Q: The target is the cold shock-like protein CspD from Alcanivoracaceae, with this sequence: MATGTVKWFNNAKGYGFVRPDEGGDDLFVHYSYIQEKGYKTLYTGQSVEYELLEASKGYHAVNLKPGAVPTTRRHRTGRRREREKSALST

The starting binder is this nanobody: EVQLVESGGGLVQPGGSLTLSCAASGSISGPHVSAWYRQAPGKKRELVAAIFSSGDPHYADSVKGRFTISRDNAKNSVYLQMNSLRAEDTAVYYCAVHPLRDPGNDHWGQGTLVTVSS

This is the structural model for those sequences.
Amino acid sequence: MATGTVKWFNNAKGYGFVRPDEGGDDLFVHYSYIQEKGYKTLYTGQSVEYELLEASKGYHAVNLKPGAVPTTRRHRTGRRREREKSALST
Amino acid sequence: EVQLVESGGGLVQPGGSLTLSCAASGSISGPHVSAWYRQAPGKKRELVAAIFSSGDPHYADSVKGRFTISRDNAKNSVYLQMNSLRAEDTAVYYCAVHPLRDPGNDHWGQGTLVTVSS
């Protein structure tokens, strides 16, 4: 079991790259590797647990368990007037 | 079954440019990643650049801005344009293909030597 951080993930195409926390090469990930029910996606900066596939010389992040989605959200500056917002649902 | 043949390696001056090619002997069906790796003597093999079959590229930090990976699906070929070459880029460069839906069935070329020296 290893840990890493999602570098990027293309939701429309279902693939991306993970950077290992311990260093080394970035690893590619496919949505079919994700151990999660429903629509499978990852977010930039998301922590993940995964297995490095040794048979292919260690370049797939498989059996991937997504961690918490980054909880800090940043609103687009152009839509915010004050800290107290009444239209957050938009 | 699928064979990968690298070409384009050679001796080049620091600051020079070189284009590597990787030709596949047959079509690769399904989503896959084509990648260039390199290994210098006494060092671990490292990822240089990758490109998904749909066209999205990815680069190691050490080559970002200097190297460009591209693909030509009609020729079953992948290219690595290497610019602003440095002595530390000297290595054997390997082409690989990683099928995304069959992660244990990777294909590797035999390598092409790039030497950056004055």
């Amino acid at each position: 079991m290893a840990t890493g951080t999602v570098k990027w993930f293309n939701n429309a195409k279902g693939y991306g790259f993970v950077r290992p926390d311990e260093g080394g090469d970035d690893l590619f990930v496919h949505y079919s590797y994700i151990q999660e029910k429903g629509y499978k996606t990852l977010y930039t900066g998301q922590s993940v647990e995964y297995e490095l596939l040794e048979a292919s010389k260690g370049y797939h992040a498989v059996n991937l368990k997504p961690g918490a989605v980054p909880t800090t959200r940043r609103h687009r500056t152009g839509r915010r007037r004050e800290r107290e917002k009444s239209a957050l649902s938009t | 079954e699928v064979q990968l043949v690298e070409s384009g390696g050679g001796l080049v001056q620091p600051g020079g440019s070189l284009t590597l090619s990787c030709a596949a002997s047959g079509s690769i069906s399904g989503p896959h990643v084509s990648a260039w790796y390199r290994q210098a003597p006494g060092k671990k093999r490292e990822l240089v650049a990758a490109i998904f079959s749909s066209g999205d590229p990815h680069y190691a930090d050490s080559v970002k801005g200097r190297f460009t990976i591209s693909r030509d699906n009609a020729k079953n070929s992948v290219y690595l344009q290497m610019n602003s070459l440095r002595a530390e880029d000297t290595a054997v460069y390997y082409c690989a293909v990683h099928p995304l839906r069959d992660p244990g069935n990777d294909h590797w070329g035999q390598g092409t030597l790039v030497t950056v020296s004055s």

A: Every structure and every effect on binding here is a computed prediction, not a measurement.

Q: Numbering the nanobody sequentially along its chain, what does H58L+P103D do?

A: Predicted binding is far weaker. In the starting binder, His58 in CDR2 hydrogen-bonds to the target's Trp8 and Asp26 and touches its Phe17, while Pro103 in CDR3 rests against the target's Tyr33, Leu53 and His60. Leucine cannot make those side-chain bonds, and aspartate brings charge to a largely nonpolar patch. Either could matter, but the variant has no reliable pose to inspect.

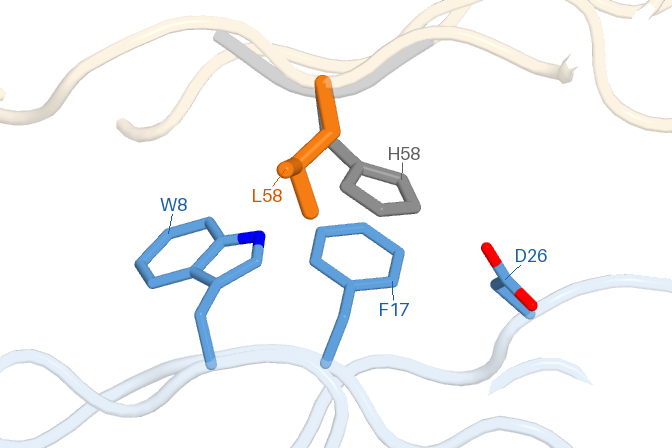
H58L, with the variant laid onto the earlier pose, shows the old side chain in gray, the new one in orange, and target Trp8, Phe17 and Asp26 in blue. These views use one predicted model apiece and draw its polar contacts as dashes; only those that persist from model to model count as bonds in the text.

Q: What about H58Y+H98F+P103K?

A: It ranks far worse than the start and cannot be placed with confidence. Besides the same two positions, it alters CDR3's His98, which lies against target Phe28 and Tyr59. Both histidines give way to other rings, while the rigid proline becomes a flexible, charged lysine. That may unsettle the loop, though the three effects cannot be separated.

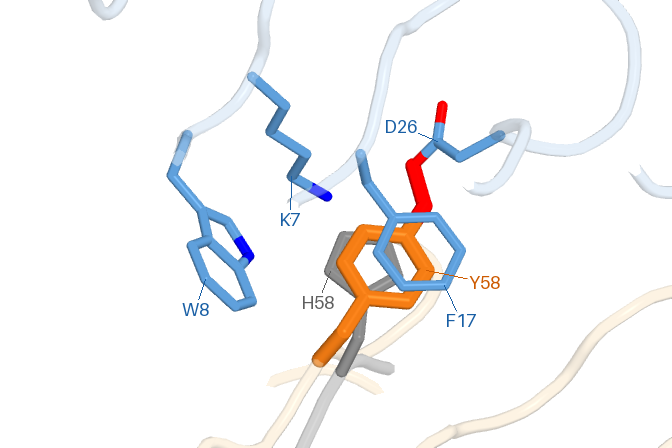
H58Y is shown with target Lys7, Trp8, Phe17 and Asp26.

Q: How does A50I+P99R+D106K fare?

A: The calculation strongly disfavors it. Originally, Ala50 in CDR2 only grazes target Phe17; in CDR3, Pro99 brushes target Tyr33 and His60, and Asp106 meets target Ser56. All three replacements are larger, and two make CDR3 more positive. Crowding or a changed loop shape is plausible, but the new contacts are too uncertain to tell.

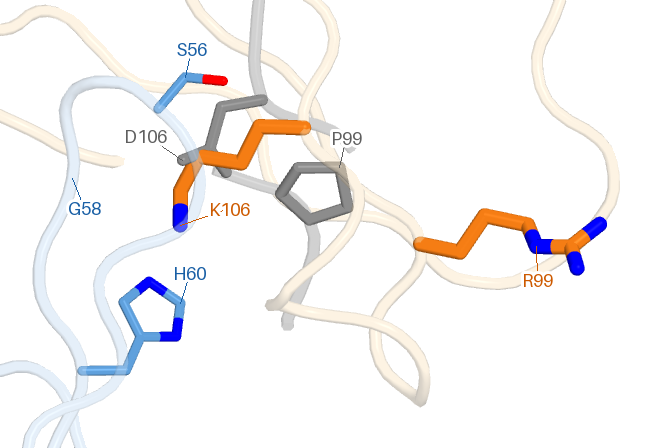
D106K and P99R appear beside target Ser56, Gly58 and His60.

Q: And D56Y+P103L+D106Y?

A: Predicted affinity is much lower, and no dependable pose emerges. The binder's Asp56, in CDR2, forms a salt bridge with target Lys13 and hydrogen bonds with target Asn10 and Tyr15. Tyrosine lacks the charge for that bridge, which may be part of the cost, alongside the added bulk at two CDR3 contact positions.

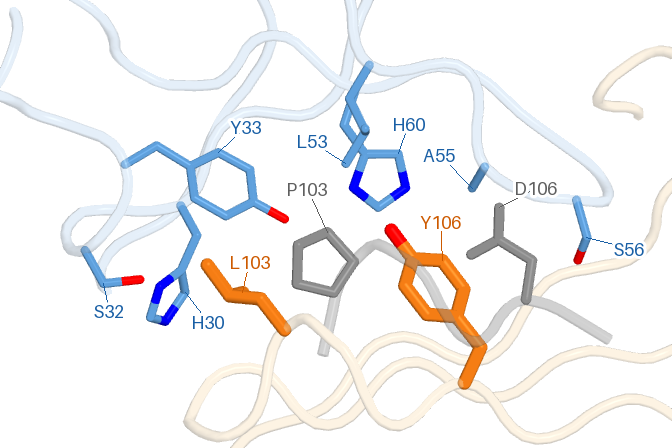
P103L and D106Y are drawn with target residues including Tyr33, Leu53, Ser56 and His60.

Q: What happens with L100I alone?

A: It ranks about the same, so the start remains the best design so far. Leu100 in CDR3 touches the target's Tyr15, Phe28 and His30, with a backbone hydrogen bond to its Tyr33. Isoleucine keeps all of these except Tyr15, suggesting that a similarly sized nonpolar side chain serves about as well.

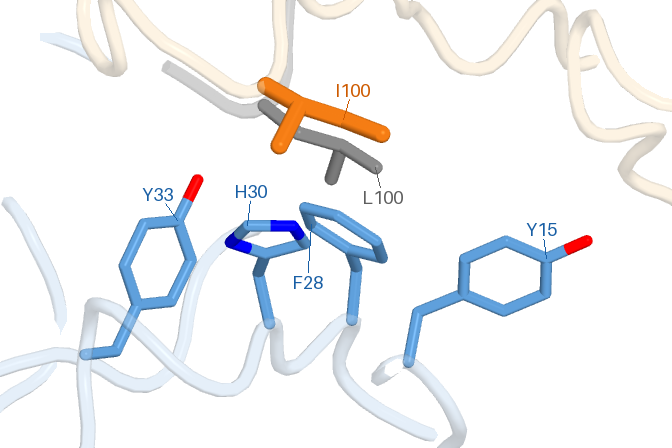
L100I is shown among target Tyr15, Phe28, His30 and Tyr33.

Q: What comes of D56H+L100W+P103W?

A: The modelled interface deteriorates sharply, leaving the binder's placement uncertain. The variant removes the acid paired with target Lys13 and puts two large indole rings into CDR3, where leucine and proline meet the target's aromatic residues. Lost charge pairing and crowding are both possible causes.

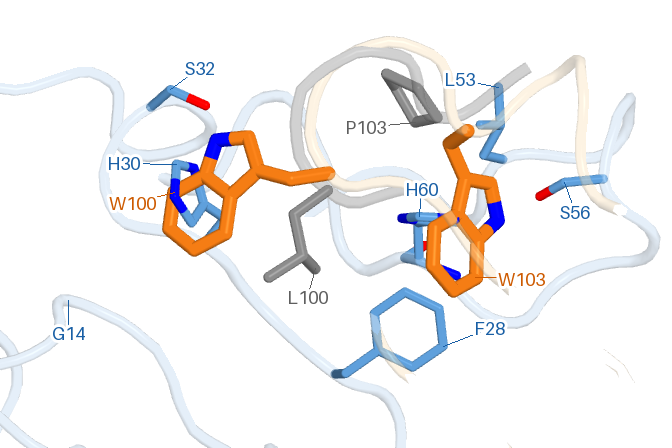
L100W and P103W, with the variant laid onto the earlier pose, appear near target Phe28, His30, Leu53 and His60.

Q: How about H58E?

A: Predicted binding is stronger, and this becomes the best design so far. The binder's Glu58 still touches target Trp8 but gives up histidine's hydrogen bonds and its contacts with target Phe17 and Asp26. The pose also shifts. Binder Val33, Tyr37 and Lys44 gain contacts with target Tyr15, Phe17 and Gly24, respectively, while framework contacts with target Tyr59 and a backbone hydrogen bond to target Asp25 go. The benefit may come from this reseating, since the local contacts alone do not explain it.

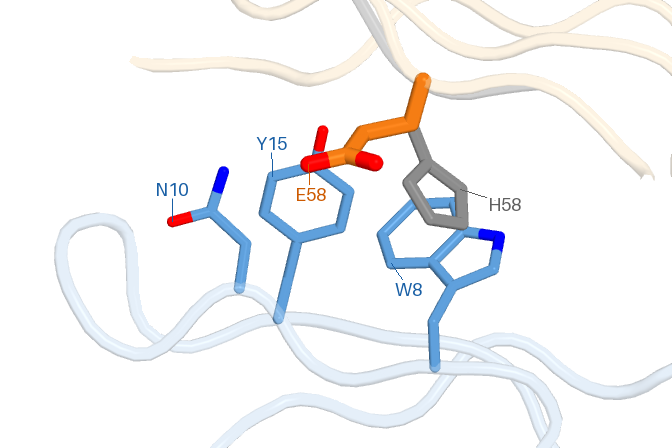
H58E, with the old binder laid onto the new pose, is shown beside target Trp8, Asn10 and Tyr15.

Q: With H58E carried forward, what does V33F+P103F do?

A: It ranks far worse. The binder's Val33, in CDR1, now sits against target Tyr15 and Phe28, and its Pro103 against target Tyr33. Phenylalanine can suit aromatic neighbors, but these sites may lack room for it. Without a trustworthy pose, that remains an inference.

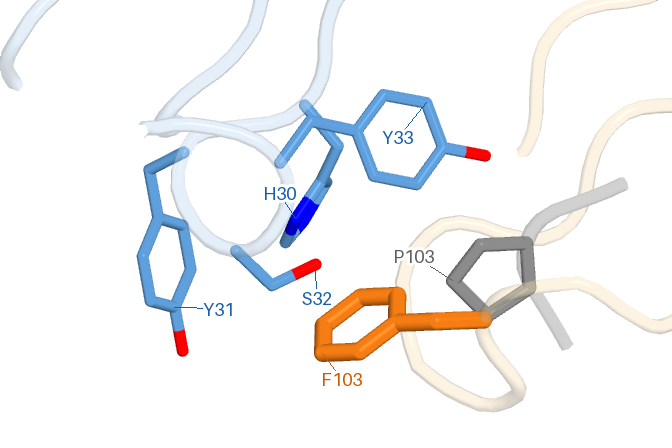
P103F is drawn with target His30, Tyr31, Ser32 and Tyr33.

Q: And H98Y+L100I?

A: Predicted affinity is essentially unchanged, so neither swap is kept. Tyrosine at binder position 98 retains target Phe28 and also reaches Phe17, whereas isoleucine at 100 retains target His30 but loses Phe28. Gains and losses may offset each other, even with new contacts from binder Tyr37 to target Asp26.

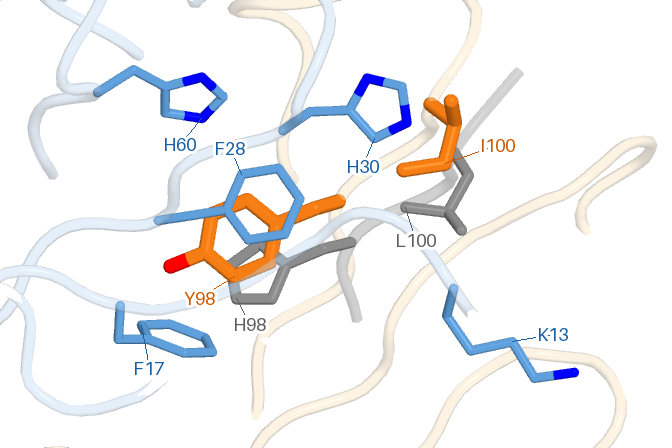
H98Y and L100I appear with target residues including Phe17, Phe28 and His30.

Q: What is the result of Y59F+H98M?

A: The modelled interface improves, and both swaps join the best design so far. Binder position 59, in CDR2, only skims target Trp8 with either ring. The flexible, nonpolar Met98 reaches both Phe17 and Phe28 of the target, where histidine meets only Phe28. Elsewhere, binder Asp106 gains a backbone hydrogen bond with target Ser56, although binder Tyr37 leaves Phe17. Better coverage of the phenylalanine pair is a reasonable explanation, but neither swap is tested alone.

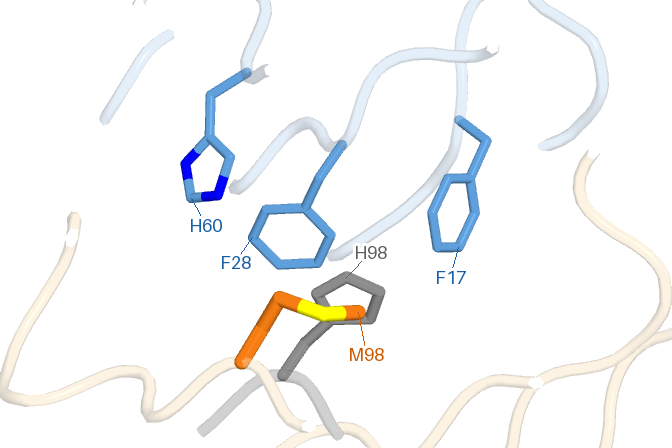
H98M is shown with target Phe17, Phe28 and His60.

Q: From there, how does I51N+E58D do?

A: Predicted binding is far weaker, and the contacts do not readily explain it. The binder's Glu58 by now touches target Trp8 and hydrogen-bonds to Asn10; aspartate keeps both, adding a hydrogen bond to target Tyr15 and a salt bridge to Lys13. Binder Asp56, however, loses its own bond to Asn10. Position 51 in CDR2 has little contact with the target before or after. Extra polar contacts evidently do not guarantee a better ranking.

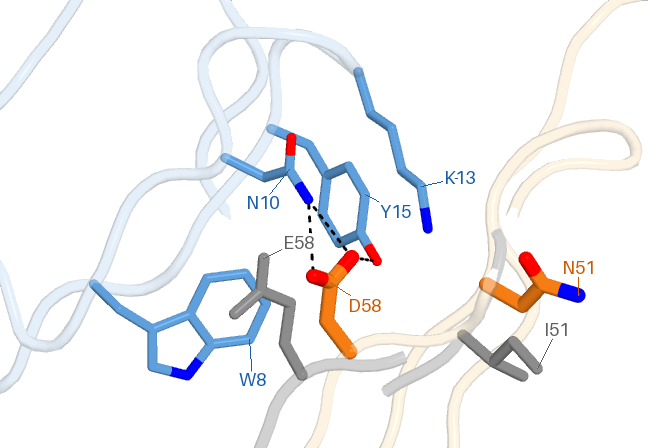
E58D and I51N are drawn beside target Trp8, Asn10, Lys13 and Tyr15.

Q: What about D56Q+G104Y+D106L?

A: This is heavily disfavored by the calculation, with no credible pose. It removes two binder acids: Asp56, which hydrogen-bonds to target Asn10 beside Lys13, and Asp106, which bonds to target Ser56 and His60. It also puts a large ring at CDR3's Gly104, which lies just within reach of target Ala55, Ser56 and His60. Any of these could contribute.

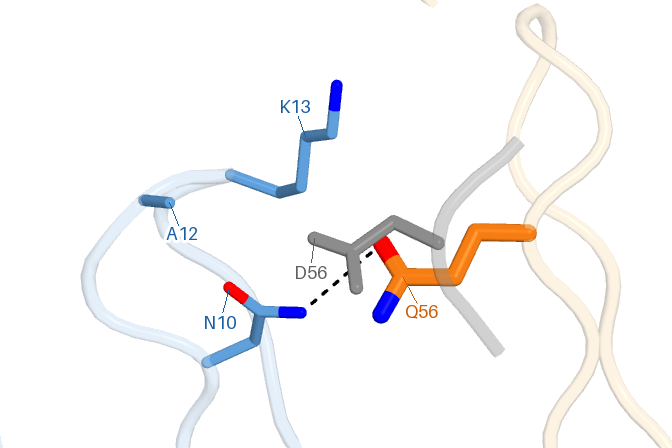
D56Q is shown near target Asn10, Ala12 and Lys13.

Q: And S54D+M98Y+G104L?

A: Predicted affinity is much higher, making this the best design so far. In CDR2, Ser54 hardly reaches target Lys13, but Asp54 forms a salt bridge with it, as binder Asp56 now does too. In CDR3, Tyr98 keeps methionine's contacts with target Phe17 and Phe28 and adds His60. Leu104 supplies a side chain where glycine has none, settling against target Leu53, Ala55 and His60. Charge pairing and nonpolar contact together seem to outweigh binder Val33 and Leu100 losing target Phe28, though no single swap can take the credit.

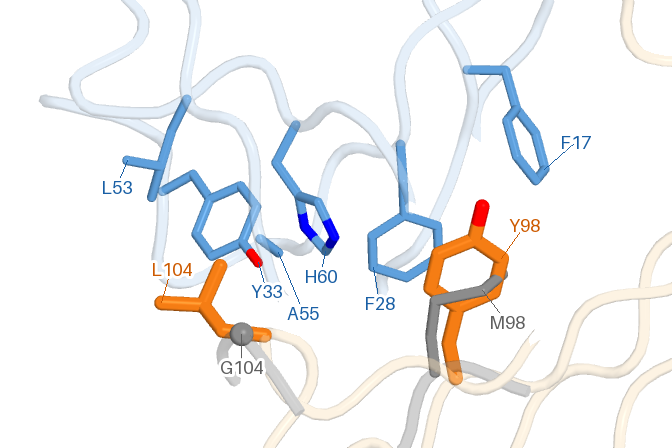
G104L and M98Y appear with target residues including Phe17, Phe28, Leu53, Ala55 and His60.

Q: With those three in place, what does P103N+L104S do?

A: The modelled interface deteriorates greatly. Binder Asn103 trades proline's contact with target His30 for one with Tyr33 and a backbone hydrogen bond to His60. The small, polar Ser104 loses target Leu53 and Ala55 and scarcely reaches His60, while binder Asp106 loses its bonds to the target backbone. Uncovering the nonpolar patch and loosening the loop may both count.

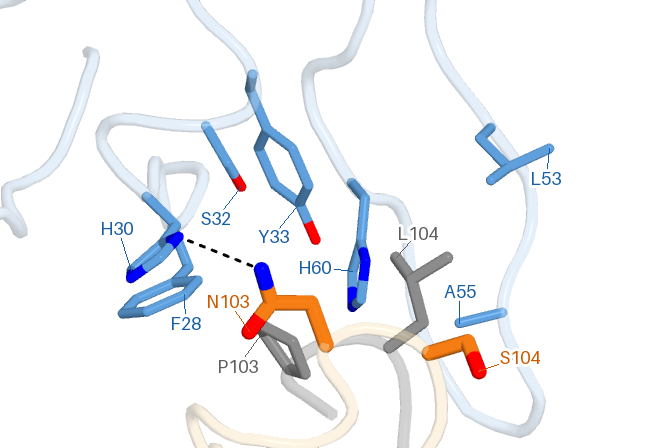
P103N and L104S are shown with target residues including His30, Tyr33, Leu53, Ala55 and His60.

Q: How does E58V+L100T compare?

A: It ranks worse. Valine at binder position 58 still touches target Trp8 but cannot make glutamate's hydrogen bond to Asn10. Threonine at 100 replaces leucine's packing against target His30 with a backbone hydrogen bond, and binder Tyr98 loses target Phe17. The missing Asn10 bond is one plausible cost among these.

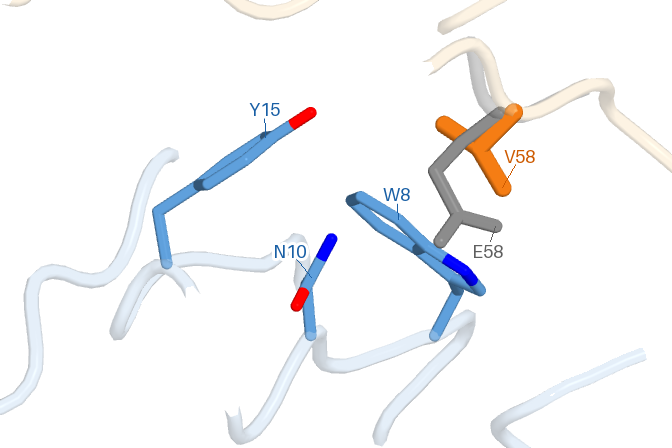
E58V is drawn with target Trp8, Asn10 and Tyr15.

Q: What happens with Y98F+L104S?

A: Predicted binding is much weaker. Binder Phe98 keeps tyrosine's contacts with target Phe17, Phe28 and His60, while Ser104 again gives up leucine's close fit against target Leu53, Ala55 and His60. Both variants containing L104S fall a long way, which points to the leucine, although a role for the tyrosine hydroxyl is not excluded.

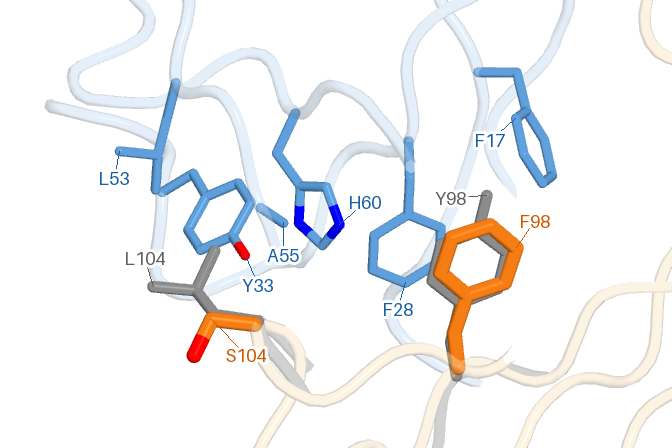
Y98F and L104S appear beside target residues including Phe17, Phe28, Leu53, Ala55 and His60.

Q: And I51D+L100F?

A: The calculation has no clear preference, so the swaps are not kept. Binder position 51 stays at the fringe of target Tyr15. Phe100 extends leucine's contact with target His30 to Gly14 and Tyr31 and adds a backbone hydrogen bond. Meanwhile, binder Tyr37 and Tyr98 lose target Phe17, and binder Asp56 loses its salt bridge, perhaps cancelling the gain.

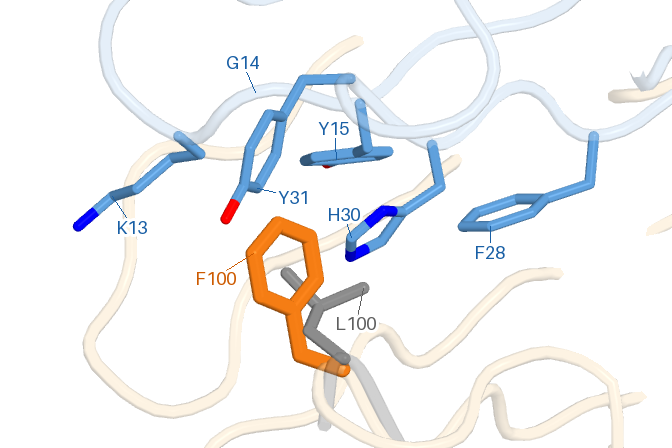
L100F is shown with target residues including Gly14, His30 and Tyr31.

Q: Which design ranks best overall?

A: The one carrying S54D+H58E+Y59F+H98Y+G104L, which ranks far better than the start and has a confidently predicted interface. Its sequence is: EVQLVESGGGLVQPGGSLTLSCAASGSISGPHVSAWYRQAPGKKRELVAAIFSDGDPEFADSVKGRFTISRDNAKNSVYLQMNSLRAEDTAVYYCAVYPLRDPLNDHWGQGTLVTVSS

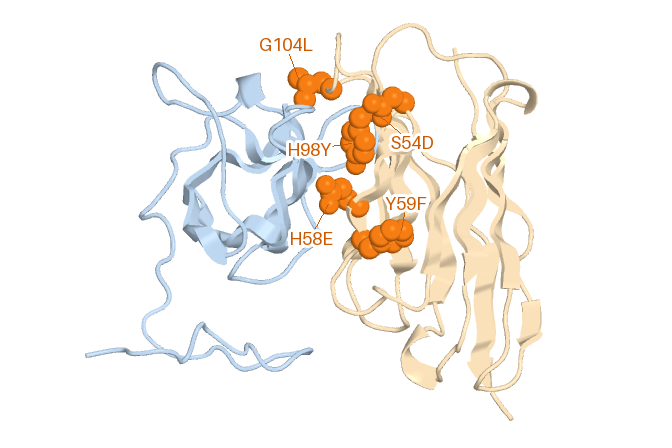
The whole final complex shows the target in pale blue and the binder in pale orange, with side chains that differ from the start as orange spheres.

Q: What does this target want from a binder?

A: The predictions favor an acidic CDR2 and a CDR3 that covers nonpolar surface. In CDR2, Asp54 and Asp56 pair with target Lys13, while Glu58 touches target Trp8 and hydrogen-bonds to Asn10. H58E is the only favorable swap seen in isolation. In CDR3, the favored arrangement has an aromatic Tyr98 across target Phe17, Phe28 and His60, a hydrophobic Leu104 against target Leu53 and Ala55, and Asp106 bonding to the target backbone. The framework contributes too: its Tyr37 and Leu47 meet target Phe17, and its Arg45 and Glu46 form salt bridges with target Asp25 and Arg19.

Binder position 100 appears tolerant of other hydrophobic side chains. The calculation argues against serine at 104 and against replacing Asp56, Pro103 or Asp106: every variant doing so ranks far worse, though always with other swaps present. It also disfavors the variants that add several bulky side chains at existing contacts, so added size looks most promising where the interface leaves room for it.